# Fitting a nanobody to ApaG

How can a binder cover exposed hydrophobic side chains while satisfying the polar and charged groups between them? Burying the first is favorable, but burying the second without partners is costly. This site on the bacterial Co2+/Mg2+ efflux protein ApaG presents both.

Target sequence: MTPEGAKAPFSRTTHDITVSVRPLYLETESNLFSRKFVFAYFIRIENRGDRTVQLLRRHWLITHDTGKVEEVEGEGVIGKQPFISPGQFHEYNSFCILESMEGFMEGTYTMQRSGGERFEVEIPRFFLKAMSN

Starting nanobody: QWQLVESGGGLVQAGGSLRLSCTASGRTSGIYANGWYRQTAGNEREWVAFIFGKGGTLYADSVKGRFTISRDNAKNTVYLQMNSLKPEDTAVYYCARYVLRDSKTIFETYWGQGTPVTVSS

Predicted complex (target, then binder):
């Protein structure tokens, strides 16, 4: 369930795994003078397939309005490598900071099926805009 | 790594109240947020509430109006006041801290060990 009951506006299905994202600008936590624009993002990962998958790695590309691109790669999400059974989902949230008022994030998850097959699941590009929600 | 210690869990009757505490062992500089999550057997952790460095709060719909997150910076402690408890609130409650390290864009997440809460009917 997303916070406040809001639906996620960005969604993509890859290999029967649906990734949905809701970004949220955190105005009170941001600072225009230091150019720190803070966002939360709420993610739901739903397994619409017929086999259990495990999320192994994440790979993010963060594009700032300035043209700067940052890459983050690592194991799991928020310190975990969840198993997601058929018909089930995993939800998590995290935060990021941009040095510009606008930008976007996108990426992939590396998943593994019970037989050991690894595959990539797309995280849809979602836009981050420093404005009142 | 940060050490976060939860306390205040226990057994309580439906309709009752509990206050959970989460004390951090290390100083936090820069931008951070704190949150509470809960987990029932066989399920993934569910977000409950956030409190941000400047005091803003955000709640999951299932707890809004019943739970209040707050902070005492002098004690480096975050609280979750849980009122009007229901059997559905039975879970292990985890506190989390999100910290932005220098030169990073994405926050790092640190977890406590959890404190169990049981709400009997």

All structures and outcomes here are computed, with nothing measured. Numbering is sequential along each chain, without an antibody scheme. Every change is in the binder, and each mutant is built from and compared with the current lead, initially the starting nanobody.

## K54N+G56H+L58R

Problem: What does K54N+G56H+L58R do in CDR2?

Solution: The mutant ranks far lower and is dropped. Binder Lys54 had hydrogen-bonded to target Glu29 and Ser30, while binder Gly56 and Leu58 only grazed the surface. No reliable pose emerges to show which change is responsible.

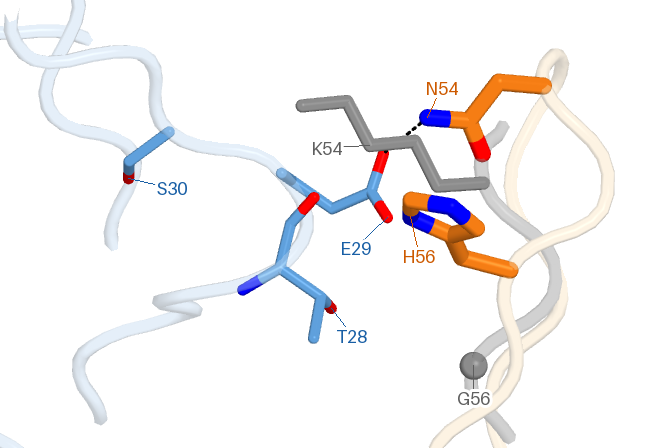
K54N+G56H near target Thr28, Glu29 and Ser30, with old side chains gray, new ones orange and target residues blue. Here and below, any dashes link polar atoms that lie close in one sampled model; the description keeps to bonds found in a majority of the models.

## T105E+F107Y

Problem: How does T105E+F107Y fare in CDR3?

Solution: It underperforms in silico, and its placement is uncertain. Binder Thr105 had hydrogen-bonded to target Glu70, and binder Phe107 lay against target Phe95 and Cys96. Repulsion between the glutamates is plausible but unproven.

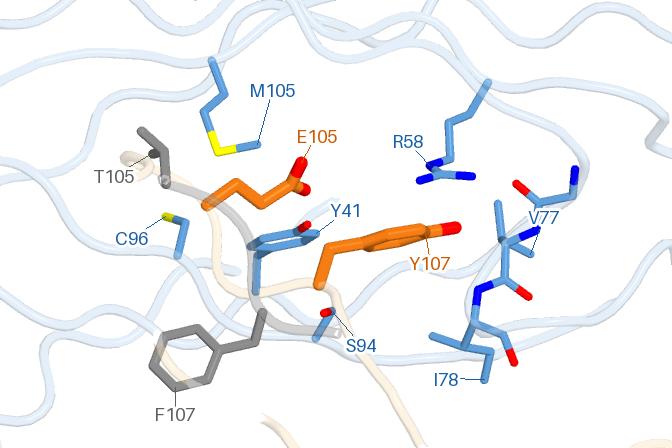
T105E+F107Y, overlaid on the earlier pose, near target Ile78, Ser94 and Cys96.

## F50Y+F52Y+K104T+T105R

Problem: What follows from F50Y+F52Y+K104T+T105R, spanning CDR2 and CDR3?

Solution: It is predicted to bind worse. Both binder phenylalanines had rested on target Phe95. Added hydroxyls or the long arginine might fit poorly, but there is no dependable pose to check.

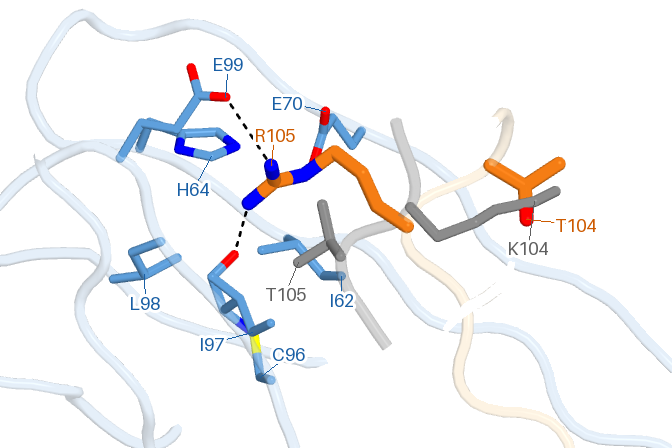
K104T+T105R near target Ile62, Glu70 and Ile97.

## I31W

Problem: What does I31W do in CDR1?

Solution: It outperforms in silico and becomes the current lead. Binder Ile31 touched target Lys36; tryptophan instead covers target Val38, Phe95 and Ile97 and hydrogen-bonds to Glu29. Its broad ring and NH donor probably suit this mixed patch.

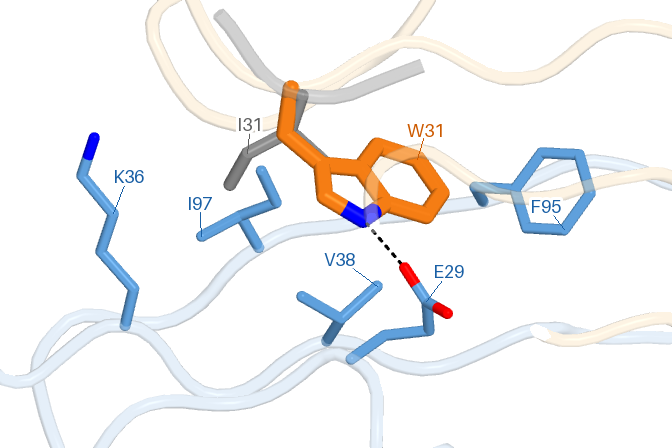
I31W among target Glu29, Val38, Phe95 and Ile97.

## G53P+K54R+G56T+T105N

Problem: How does G53P+K54R+G56T+T105N fare across CDR2 and CDR3?

Solution: It ranks higher, and all four changes are kept. Binder Thr56 adds a side-chain hydrogen bond to target Glu29, while binder Arg54 retains lysine's bonds and Pro53 loses glycine's. Binder Asn105 bonds to target Glu70 and the Ile97 backbone, and newly packs against Cys96. Short polar groups seem to fit, though no change is isolated.

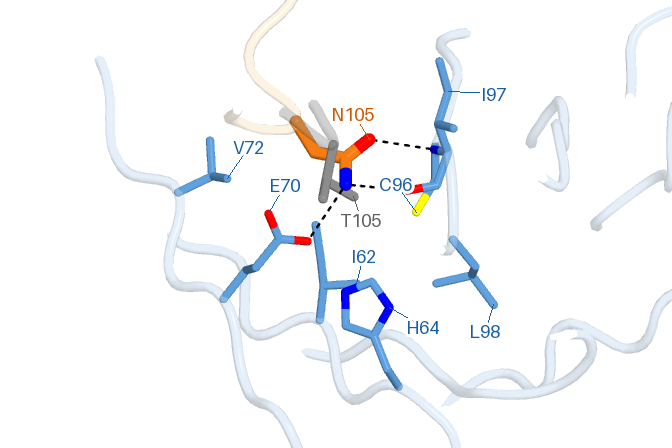
T105N near target Ile62, Glu70, Cys96 and Ile97.

## Y59F

Problem: What happens when Y59F removes a CDR2 hydroxyl?

Solution: The mutant ranks about level and is not kept. Binder Tyr59 only brushed target Pro3, and phenylalanine makes no lasting contact, so the hydroxyl appears dispensable.

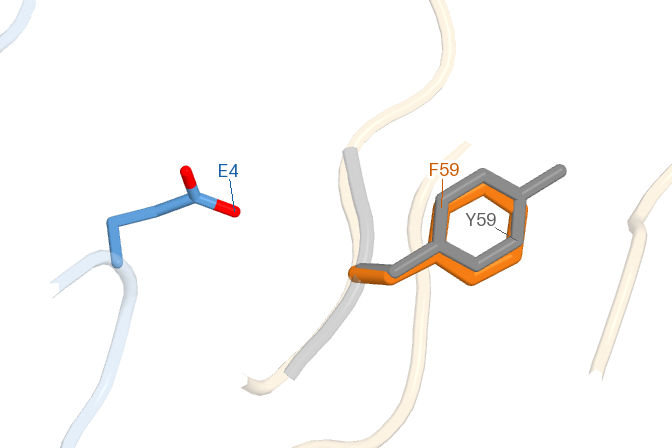
Y59F near target Glu4.

## T56V+Y59F

Problem: What does T56V+Y59F do in CDR2?

Solution: It underperforms in silico. Binder Val56 keeps the backbone hydrogen bond to target Glu29 but lacks the hydroxyl for the side-chain bond. Since Y59F alone is neutral and valine matches threonine's shape, that lost bond is the likely cause.

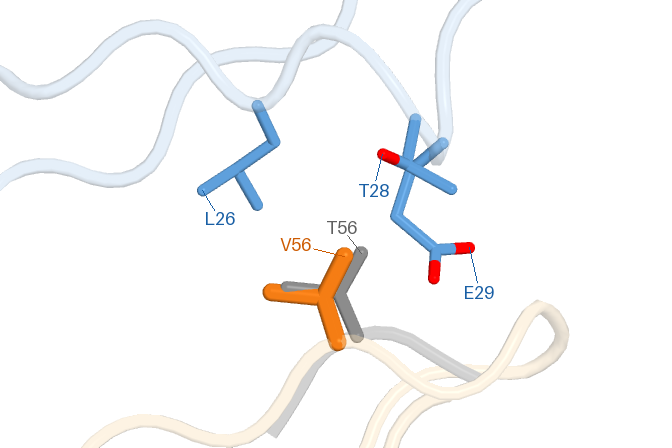
T56V near target Leu26, Thr28 and Glu29.

## Y32L+Y98W+K104L

Problem: How does Y32L+Y98W+K104L fare across CDR1 and CDR3?

Solution: Predicted binding is about unchanged, so the current lead stays. Binder Leu32 reaches target Phe95 as binder Trp31 leaves it. Binder Leu104 gains packing around target Ile97, but binder position 98 loses target Ile78. Gains and losses may cancel.

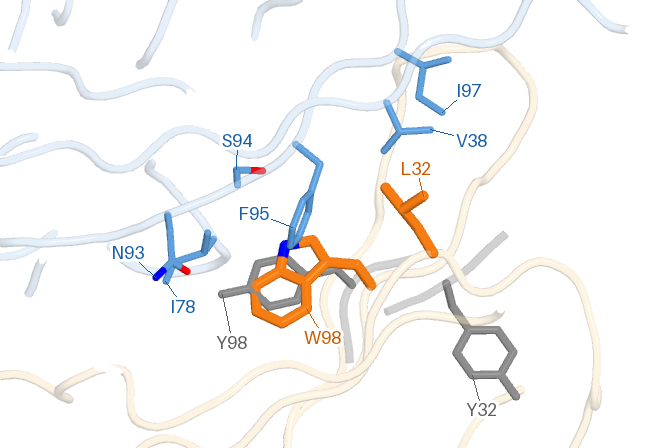
Y32L+Y98W near target Val38, Ile78 and Phe95.

## Y32L+T57L+T109I

Problem: What follows from Y32L+T57L+T109I, one change per CDR?

Solution: It ranks about the same and is set aside. Binder Leu32 again replaces Trp31 on target Phe95. Binder Leu57 stays off the interface, and Ile109 meets target Ile78 as threonine did.

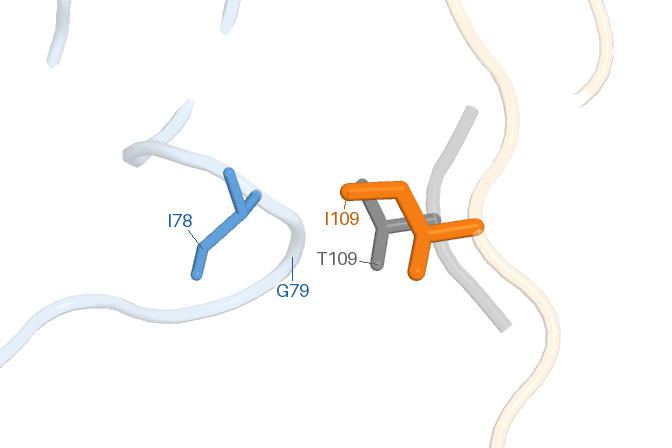
T109I near target Ile78 and Gly79.

## W31I+P53S+K104P+T109I

Problem: What does W31I+P53S+K104P+T109I do across the three loops?

Solution: It is predicted to bind far worse. Binder position 31 loses target Phe95, and binder Asn105 and Phe107 stop packing against target Ile97, although binder Tyr32 moves in. Reversing I31W probably contributes, and proline may distort CDR3.

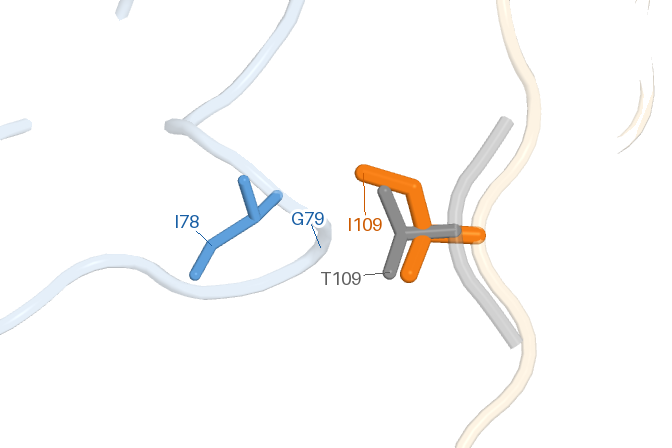
T109I beside target Ile78 and Gly79.

## L58F

Problem: How does L58F fare in CDR2?

Solution: It ranks lower. Phenylalanine keeps leucine's contacts with target Leu24 and Leu26 and adds Pro3 and Phe42. However, binder Ala33, Trp47 and Phe50 each lose a contact, suggesting that the larger ring shifts the nanobody.

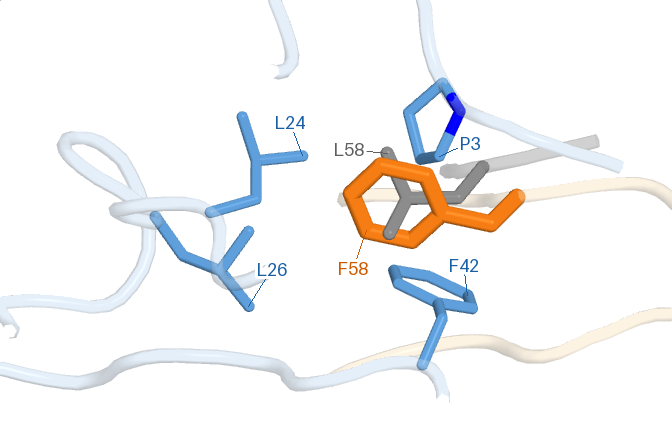
L58F among target Pro3, Leu24, Leu26 and Phe42.

## Y98W+L100Q+T109I

Problem: What does Y98W+L100Q+T109I do in CDR3?

Solution: The mutant is predicted to bind better and becomes the current lead. Binder Trp98 spans target Ile78 and Phe95 as tyrosine did, adding Ser94, while binder Gln100 and Ile109 only skim the surface. The larger ring may help, but it also appeared in a neutral mutant, so credit is uncertain.

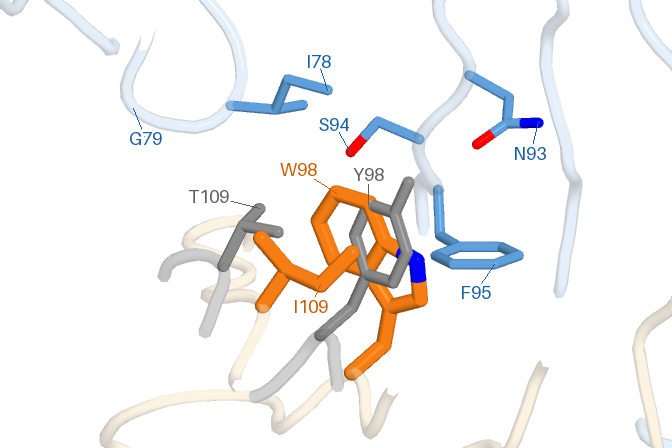
Y98W+T109I near target Ile78, Ser94 and Phe95.

## T56R+Q100Y+N105H

Problem: What follows from T56R+Q100Y+N105H in CDR2 and CDR3?

Solution: It underperforms heavily in silico. Binder position 56 loses its hydrogen bonds to target Glu29, and position 105 those to target Glu70 and Ile97. Binder Tyr100 gains packing and Asp102 a salt bridge to target Lys36, apparently too little to compensate.

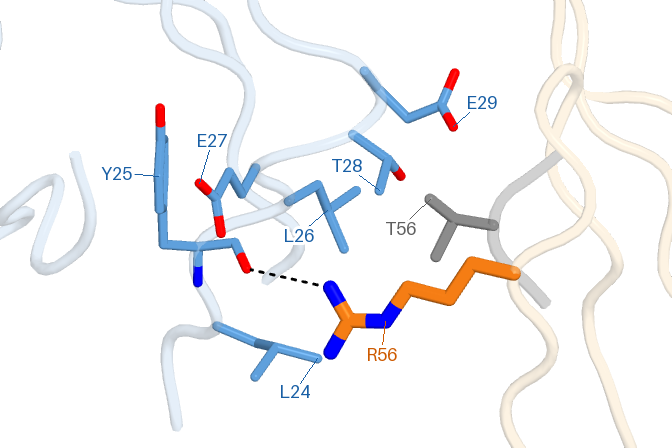
T56R near target Tyr25, Leu26 and Glu29.

## K104L

Problem: How does K104L alone fare in CDR3?

Solution: It ranks about even and is not kept. Lysine had no stable partner, whereas leucine touches target Lys36, Glu70, Ile97 and Glu99. These mostly charged neighbors may offer a hydrophobic group little reward, and hydrogen bonds from the binder's framework disappear.

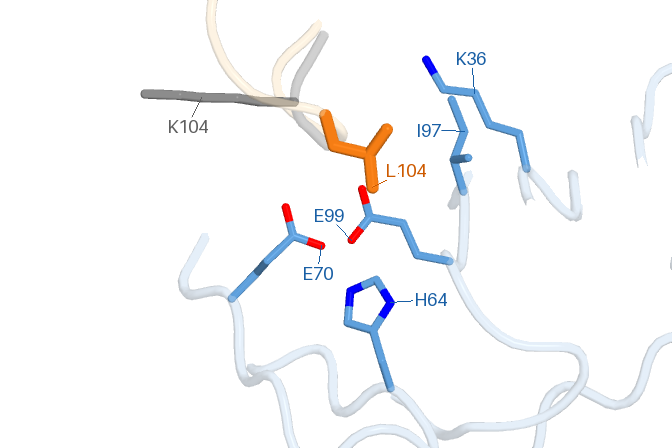
K104L among target Lys36, Glu70, Ile97 and Glu99.

## L58Y+W98L+N105F

Problem: What does L58Y+W98L+N105F do in CDR2 and CDR3?

Solution: It ranks far lower, without a trustworthy pose. The changes add bulk beside target Leu24, remove a ring from target Phe95 and eliminate the amide bonded to target Glu70. Any could contribute.

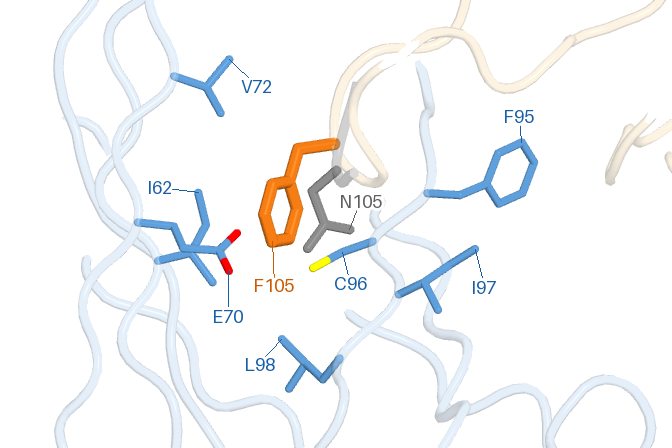
N105F near target Ile62, Glu70 and Cys96.

## F50N+I106G

Problem: How does F50N+I106G fare across CDR2 and CDR3?

Solution: It outperforms in silico, and both changes are kept. Binder Phe50 packed against target Phe42, Asn93 and Phe95; asparagine instead hydrogen-bonds to Asn93, whose backbone gains a bond from binder Tyr37. Binder Ile106 had no persistent contact to lose. Amide pairing or glycine's flexibility could explain the gain.

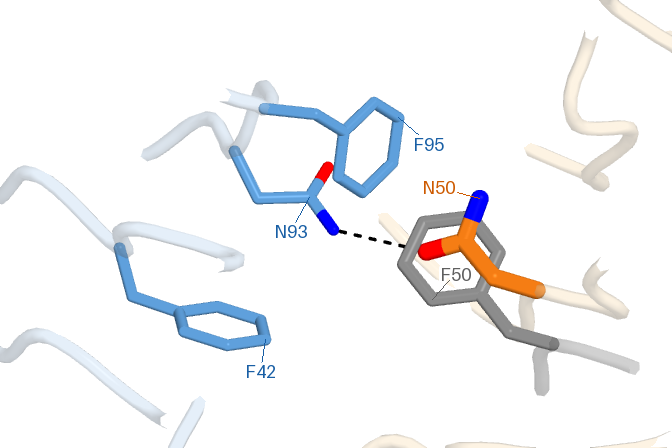
F50N near target Phe42, Asn93 and Phe95.

## P53R+R54K+W98S+N105V

Problem: What follows from P53R+R54K+W98S+N105V in CDR2 and CDR3?

Solution: It is predicted to bind far worse. Binder Val105 retains only packing against target Ile62, and hydrogen bonds to target Glu70, Ile97 and Asn93 vanish. These losses seem the likeliest cause, since CDR2 still holds target Glu29 and binder Ser98 still touches target Phe95.

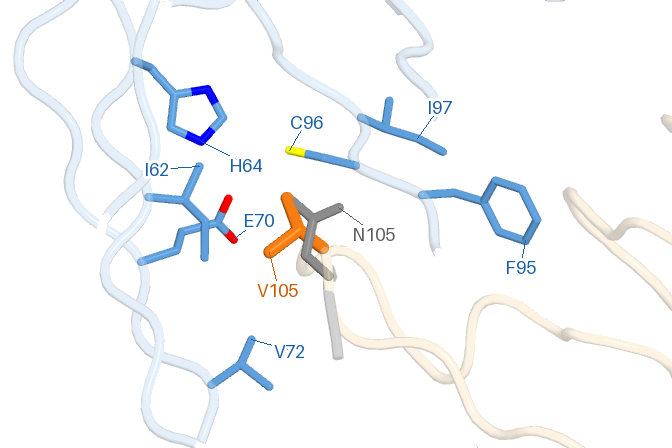
N105V near target Ile62, Glu70 and Ile97.

## L58D

Problem: What does L58D do in CDR2?

Solution: The mutant ranks far lower. Leucine packed against target Leu24 and Leu26, whereas aspartate hardly reaches Leu24 and Phe42. It probably sacrifices hydrophobic burial while leaving a charge without a partner.

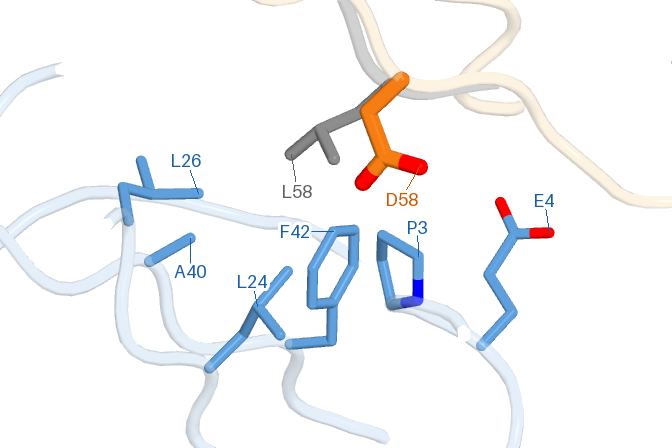
L58D near target Leu24, Leu26 and Phe42.

## The resulting design

The best design overall ranks far higher than the start and carries I31W+F50N+G53P+K54R+G56T+Y98W+L100Q+T105N+I106G+T109I.

Final sequence: QWQLVESGGGLVQAGGSLRLSCTASGRTSGWYANGWYRQTAGNEREWVANIFPRGTTLYADSVKGRFTISRDNAKNTVYLQMNSLKPEDTAVYYCARWVQRDSKNGFEIYWGQGTPVTVSS

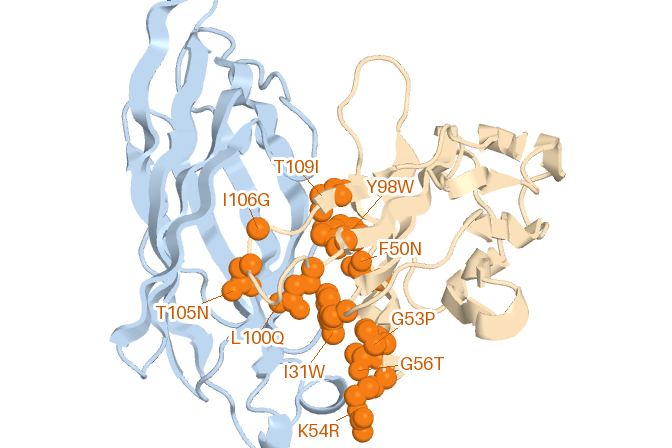
The final complex, with the target pale blue, the binder pale orange and side chains that differ from the start as orange spheres.

## What ApaG wants from a binder

The predictions favor aromatic cover over target Phe95 and Ile97, supplied by binder Trp31, Phe52, Trp98 and Phe107, although only Trp31 is tested alone. They also favor a medium-sized hydrophobic residue, binder Leu58, against target Leu24 and Leu26. In the binder's framework, Tyr37 and Trp111 cover target Ile78.

At polar spots, they favor short hydrogen-bonding side chains: binder Thr56 for target Glu29, binder Asn105 for target Glu70 and the Ile97 backbone, and binder Asn50 for target Asn93. Support for both asparagines comes from combined changes.

The predictions argue against phenylalanine or aspartate at binder position 58 and against losing the hydroxyl at 56. Less directly, they disfavor charged, bulky or nonpolar residues at 105. Extra contacts alone do not ensure better predicted binding, especially when existing ones are displaced.